Fitting a nanobody to an S-protein homolog from Turnera subulata

Aromatic and aliphatic side chains benefit from being buried, while charged ones pay a price for losing their water. This site on the S-protein homolog from Turnera subulata mixes both kinds across its strands and loops, so a binder has to cover the greasy groups without stranding their polar neighbors.

The target sequence is: MNFFINHRSLLSLLALSLLLFTTTCSAKLLRVTMFNGRLRTAAMTVHCKSKINDLGPRKLKPAEEFQFEAEASTLYSCEFWLNEEESHLFDIYKPSRDKCATLGCNDNYFFWVLKQDGPCFMKWVNRDYQQICYPWN

The starting nanobody is: QVQLVESGGGLVQAGGSLRLSCAASGIISSAVAFAWYRQDPGKQRALVARILPSNFVEYDDSVKGRFTISRDNAKNTVHLQMNSLKPEDTAVYYCNAFDYVVGTNYWGQGTQVTVSS

Predicted structure:
């Protein structure tokens, strides 16, 4: 019977599991917010996902927000349905692009205003909030 | 036509409290983020607190737990409750409004806060 050999292996698996859990619990999370700035149009649908997380479709009425937490190393891409016939893909959080030291988002909050012509990132430059807009396409 | 008018500044002893208010006109509150900034002599304005149309808030680390930002969209007002004040909190405080749709900032004239030891 190899039952006692499995006992040591089980303890090793439990110890490894605990280590992985504590490592995961210490991961840094960033906050990503999208605001529907298309105030005079119908609601839009936003569907965001990473390689491992699918956040599901969200209906976003004019002036409503959708917010989620992202790990700093994880790419999130979203499909934006402006209406039943028009959709666009955009990387709403891209670690290589979205660095607070470069963009001026001092509080680890990445805030986007979704406009008719594309998403606009809200940033701090010198003494004012400004927007960097990324046209659809 | 956008106008921001601050009030509620003044002199207070350390450990005391002040409530700053900002009355906004000529804006659509549902598309505006309000903030309070501070400015020390010879320095750039620094964010103290921000409140989004959704009432999501963020604070500078130095004021967390002591200051509370709030907004009343029906009255187009934003407030900063400042508790447990320290001499380091002495500055001119500015109300700011960022219009999401126009993509521009509006600033008040500022109100002095002085915290004596």

All structures here are computed, and every change in binding is a prediction rather than a measurement. Numbering runs sequentially along each chain, without an antibody scheme. Each mutant is built on and compared with the reference, the best design so far.

The first mutant is P53H+N96L. The binder's Pro53, in CDR2, rests against target Phe35, while its Asn96, in CDR3, has no steady partner. The pair is expected to help and becomes the reference. His53 keeps the Phe35 contact, reaches target Phe111 and hydrogen-bonds to target Glu65, while Leu96 meets target Asp128 and Tyr129. Either the polar pairing or the added burial could explain the gain.

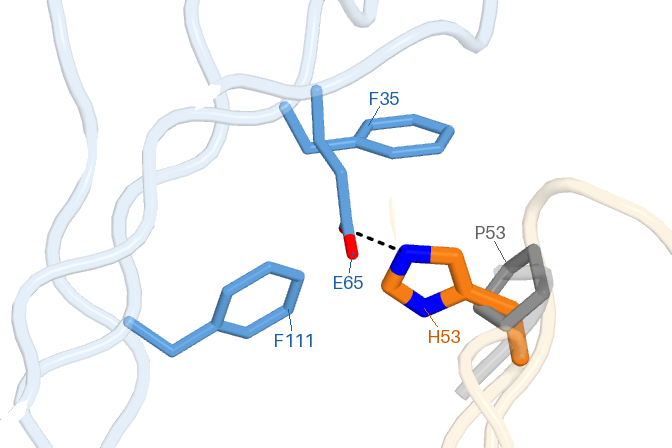
P53H beside Phe35, Glu65 and Phe111, with the old side chain gray, the new one orange and target residues blue. The close-ups each come from a single predicted structure, whose polar contacts are dashed; the description keeps to bonds found in a majority of the models.

F98M replaces a CDR3 ring lying against target Met122, Tyr129 and Gln131. Predicted affinity falls sharply. Methionine keeps Met122 and Tyr129 but trades Gln131 for target Trp124. A flexible chain probably fills this space less well than a flat ring.

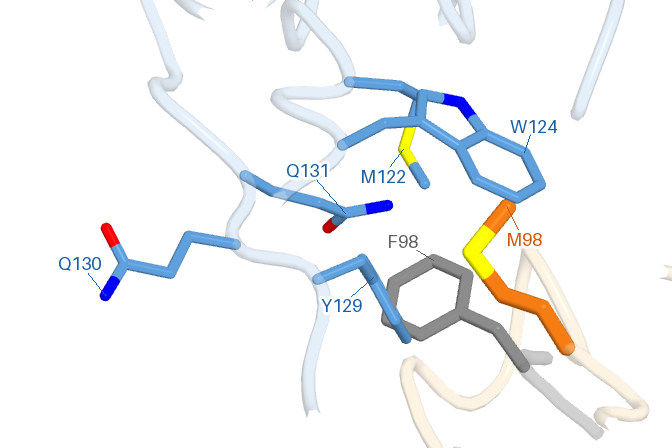
F98M with target Met122, Trp124, Tyr129 and Gln131.

S29D+H53P changes Ser29 in CDR1, which has no lasting contact, and removes the histidine bonded to target Glu65. This mutant is expected to be a much weaker binder. It has no reliable modelled placement, so contacts cannot explain the loss, and neither mutation can be singled out.

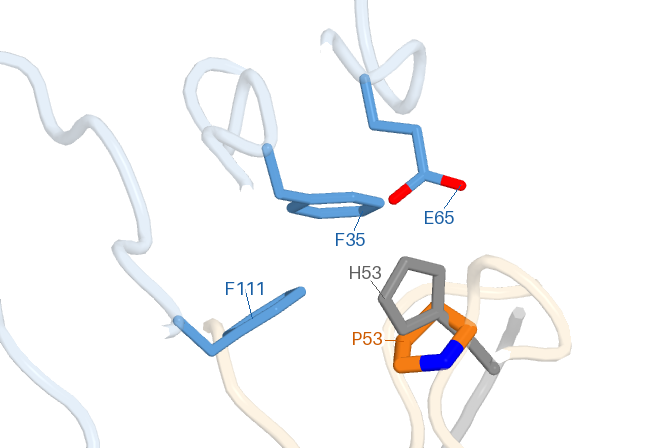
H53P with target Phe35, Glu65 and Phe111.

In CDR3, Y100K swaps out a tyrosine that touches target Phe35, Phe111, Val113 and Met122. It is expected to hurt badly. No convincing complex emerges, though a charge plausibly suits that hydrophobic patch poorly.

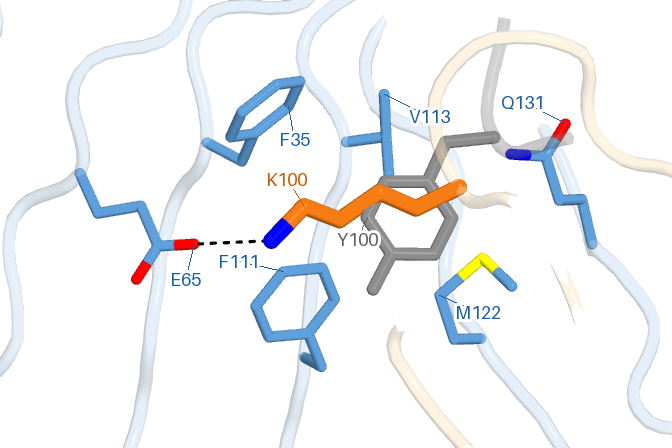
Y100K with target Phe35, Phe111, Val113 and Met122.

N105Y alters a CDR3 asparagine that hydrogen-bonds to target Asp128 and the backbone of target Tyr129. Predicted affinity drops. The tyrosine makes neither bond and only grazes Tyr129, suggesting that a large ring cannot stand in for the compact amide.

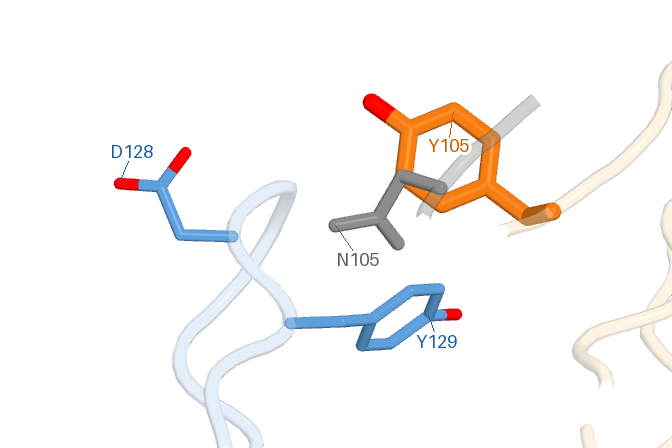
N105Y with target Asp128 and Tyr129.

R50K exchanges a CDR2 arginine that both leans on and hydrogen-bonds to target Tyr129. Predicted binding is about unchanged, and the reference keeps arginine. Lysine holds the contact without the bond, so that bond seems to contribute little.

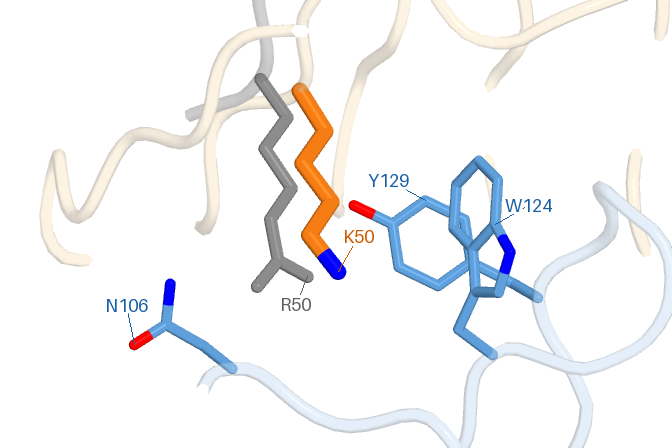
R50K with target Asn106, Trp124 and Tyr129.

F98L puts a branched side chain where the phenyl ring meets target Met122, Tyr129 and Gln131. A far weaker binder is expected. Leucine loses Gln131 and the nanobody shifts on the target. As with methionine, hydrophobicity alone appears insufficient.

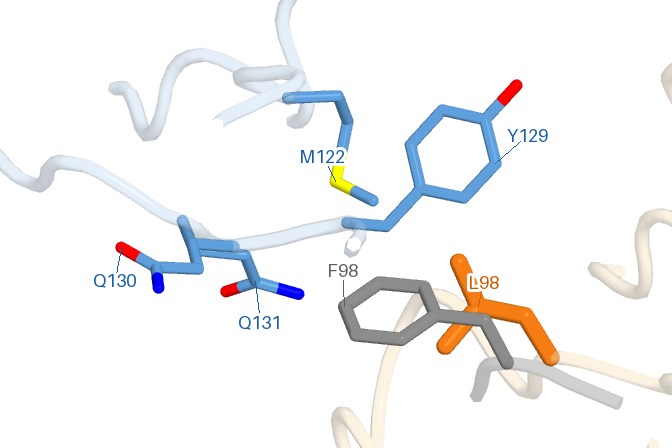
F98L with target Met122, Tyr129 and Gln131.

H53M removes the imidazole that sits against target Phe35 and Phe111 and bonds to target Glu65. Predicted affinity falls steeply. The binding geometry is uncertain, but methionine cannot supply that side-chain hydrogen bond, which may be the cause.

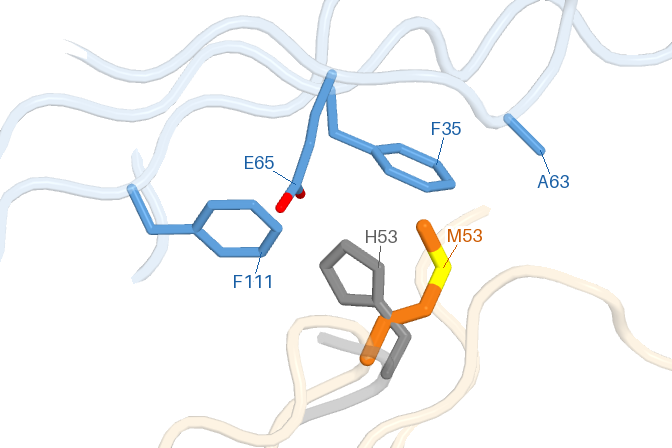
H53M, laid onto the earlier design's pose, with target Phe35, Glu65 and Phe111.

F98Y adds a hydroxyl to the ring beside target Met122, Tyr129 and Gln131. This is expected to hurt. Tyrosine keeps those neighbors and hydrogen-bonds to Gln131, but binder Asn105 loses its bond to target Asp128. The new bond may not repay the disturbance nearby.

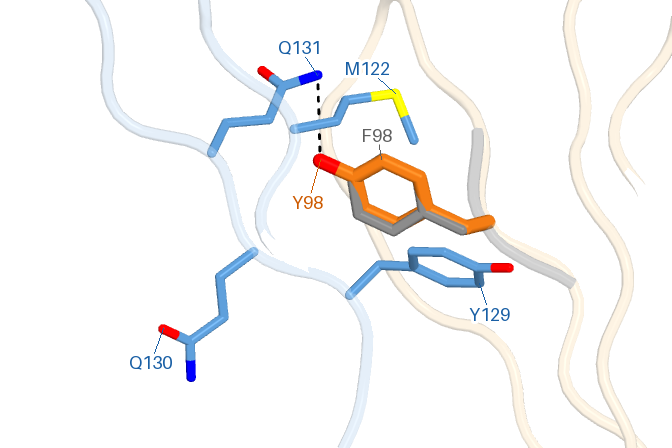
F98Y with target Met122, Tyr129 and Gln131.

F56Y makes the same chemical change in CDR2, where Phe56 lies against target Tyr109. Predicted affinity rises, and this mutant becomes the reference. Tyr56 keeps Tyr109 and also reaches target Trp124, around which contacts rearrange: binder Glu58 gains one, binder Leu47 loses one, and binder Tyr37 gives up its hydrogen bond. Broader aromatic contact is a plausible reason for the gain.

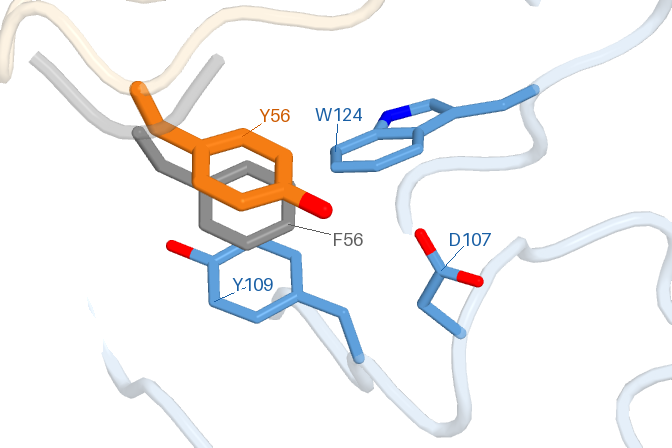
F56Y with target Asp107, Tyr109 and Trp124.

V101E puts an acid in CDR3, where valine touches target Gly37 and Leu39 and bonds through its backbone to target Lys115. The mutant is expected to be a stronger binder and takes over as the reference. Glu101 retains only Leu39, while binder Val32 gains target Phe35 and Met122. With no salt bridge apparent, the glutamate's own contacts do not explain the result, and the benefit may be indirect.

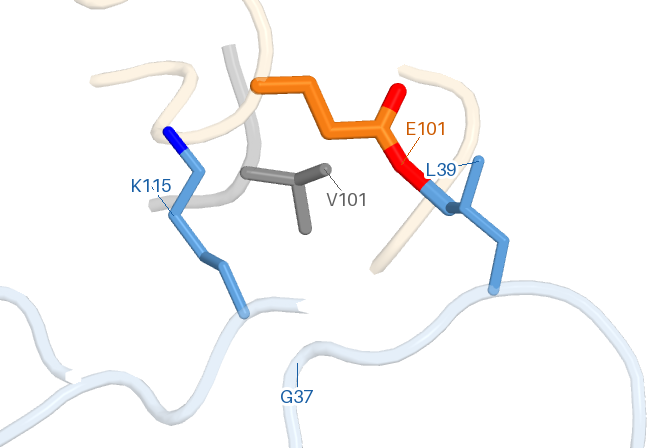
V101E with target Gly37, Leu39 and Lys115.

F98Y returns on this new background, where Phe98 touches target Met122, Tyr129, Gln130 and Gln131. Predicted affinity holds roughly level, and phenylalanine stays. Tyrosine preserves these contacts and again bonds to Gln131 without evident benefit. The cost of the hydroxyl seems to depend on its surroundings.

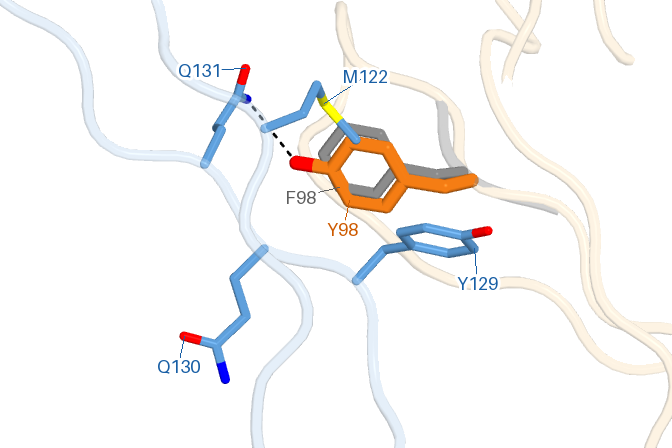
F98Y with target Met122, Tyr129, Gln130 and Gln131.

H53P+E58N changes the binder's His53, bonded to target Glu65, and its Glu58, bonded to target Asn106. Together they are expected to hurt greatly. Proline touches only target Phe35, and Asn58 just brushes target Asp107. Losing both CDR2 bonds probably matters, even though binder Ser54 picks up a bond to Glu65, but the blame cannot be divided.

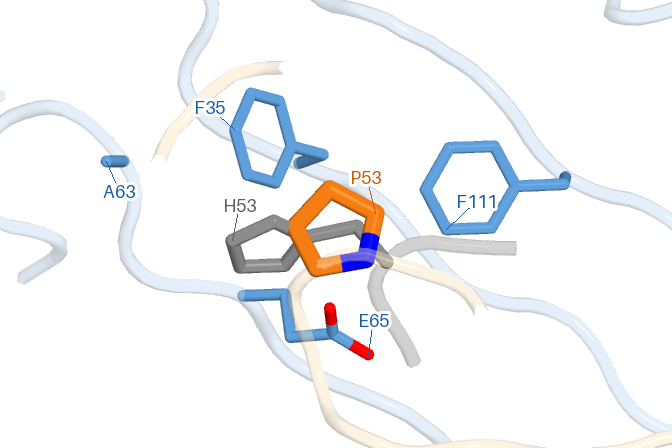
H53P with target Phe35, Glu65 and Phe111.

A33S+E58N alters the same partner of target Asn106, along with a CDR1 alanine that rests on target Tyr129. Predicted affinity falls a long way. Ser33 still meets Tyr129, while Asn58 again leaves Asn106. The shared E58N is a natural suspect, although it is never tested alone.

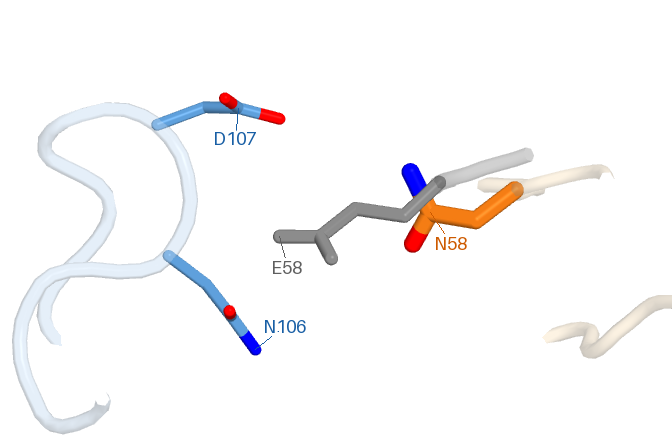
E58N with target Asn106 and Asp107.

N105H replaces the amide that nestles against target Asp128 and Tyr129 and bonds to the latter's backbone. Weaker binding is expected. Histidine makes only glancing contact with both, and the nanobody shifts. Like tyrosine, it probably has the wrong shape to reproduce the backbone bond.

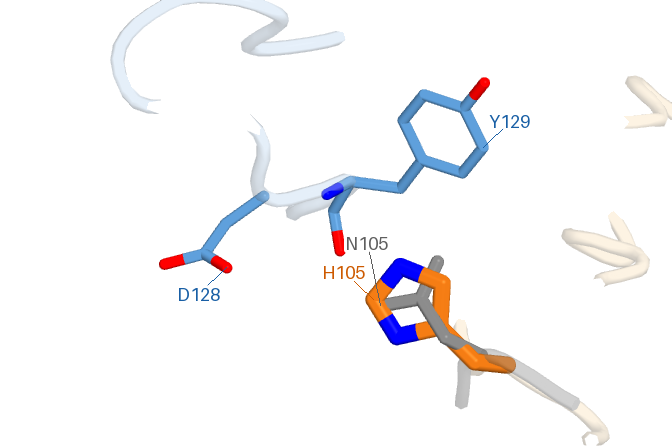
N105H with target Asp128 and Tyr129.

Y100R changes a tyrosine that now contacts target Phe35, Gly37, Val113 and Lys115, with its hydroxyl bonded to the Gly37 backbone. This is expected to be a much weaker binder. As with lysine, no dependable arrangement is found, and a flexible cation seems a poor substitute for the ring.

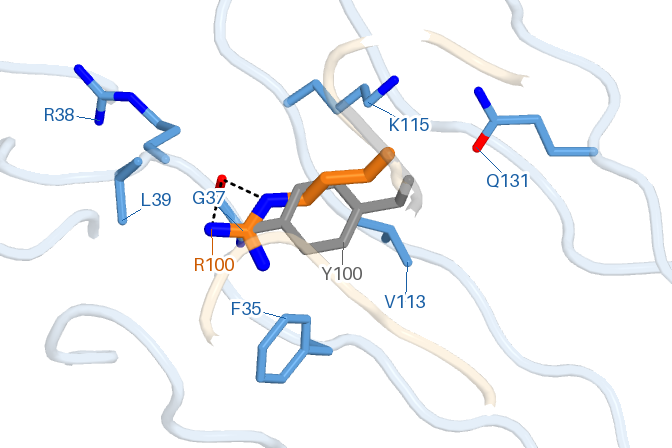
Y100R with target Phe35, Gly37, Val113 and Lys115.

F98Y+Y100F adds a hydroxyl beside target Gln131 and removes the one bonded to target Gly37. Predicted affinity drops heavily. Tyr98 bonds to Gln131, while Phe100 loses Gly37 and lies on target Phe35, Phe111, Val113 and Met122. Since F98Y alone is about neutral on this reference, the missing Tyr100 hydroxyl is the likely cause, at least in this pairing.

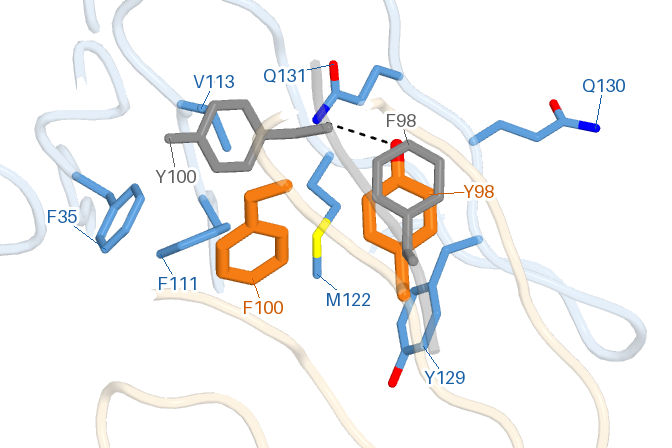
F98Y+Y100F with target Phe35, Phe111, Met122, Tyr129 and Gln131.

L96V shortens the CDR3 leucine that touches target Tyr129. It is expected to hurt severely. Valine makes no steady contact, and Tyr129 also loses its bond to the backbone of binder Phe34 and its packing with binder Asn105. Leucine's reach seems to support this whole cluster, and a new salt bridge from binder Glu101 to target Arg40 does not compensate.

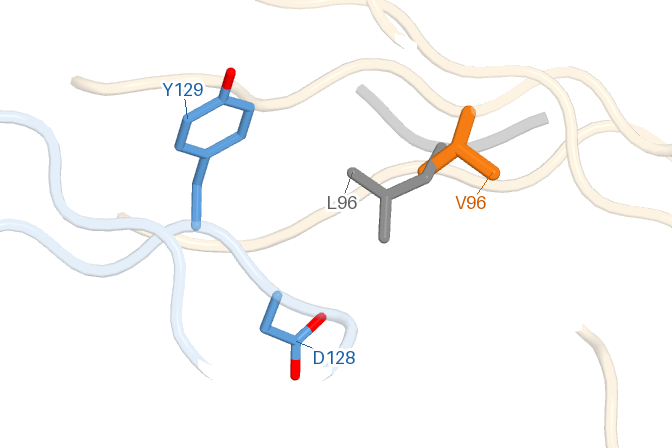
L96V with target Asp128 and Tyr129.

The best design overall is P53H+F56Y+N96L+V101E, which has a confidently modelled interface and is expected to bind far more strongly than the start.

Its sequence is: QVQLVESGGGLVQAGGSLRLSCAASGIISSAVAFAWYRQDPGKQRALVARILHSNYVEYDDSVKGRFTISRDNAKNTVHLQMNSLKPEDTAVYYCLAFDYEVGTNYWGQGTQVTVSS

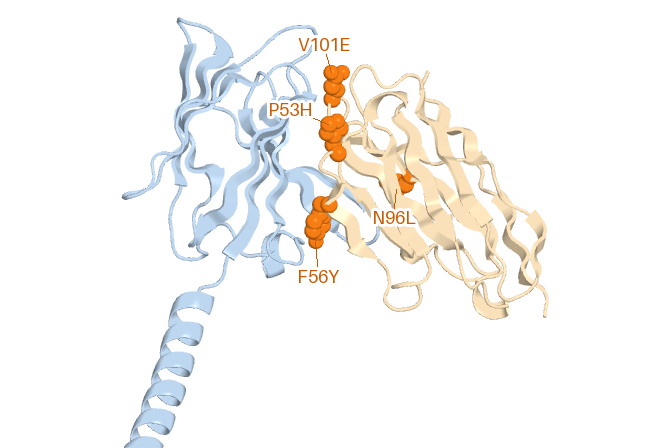
The whole final complex, with the target pale blue, the binder pale orange and the side chains that differ from the start as orange spheres.

The predictions favor a binder whose CDR3 fits closely around target Tyr129 and the neighboring hydrophobic surface. That means leucine's length at binder position 96, a phenyl ring at 98 and a small amide at 105 to bond to the Tyr129 backbone. At 100 they favor tyrosine, with its ring on target Phe35 and Val113 and its hydroxyl on the backbone of target Gly37. Glutamate is preferred to valine at 101, for unclear reasons.

In CDR2, they favor histidine at 53 to pair with target Glu65, tyrosine at 56 against target Tyr109, and probably glutamate at 58 for target Asn106, while 50 accepts arginine or lysine. They argue against methionine at 53, a shorter chain at 96, nonaromatic replacements at 98, positive charge at 100 and rings at 105.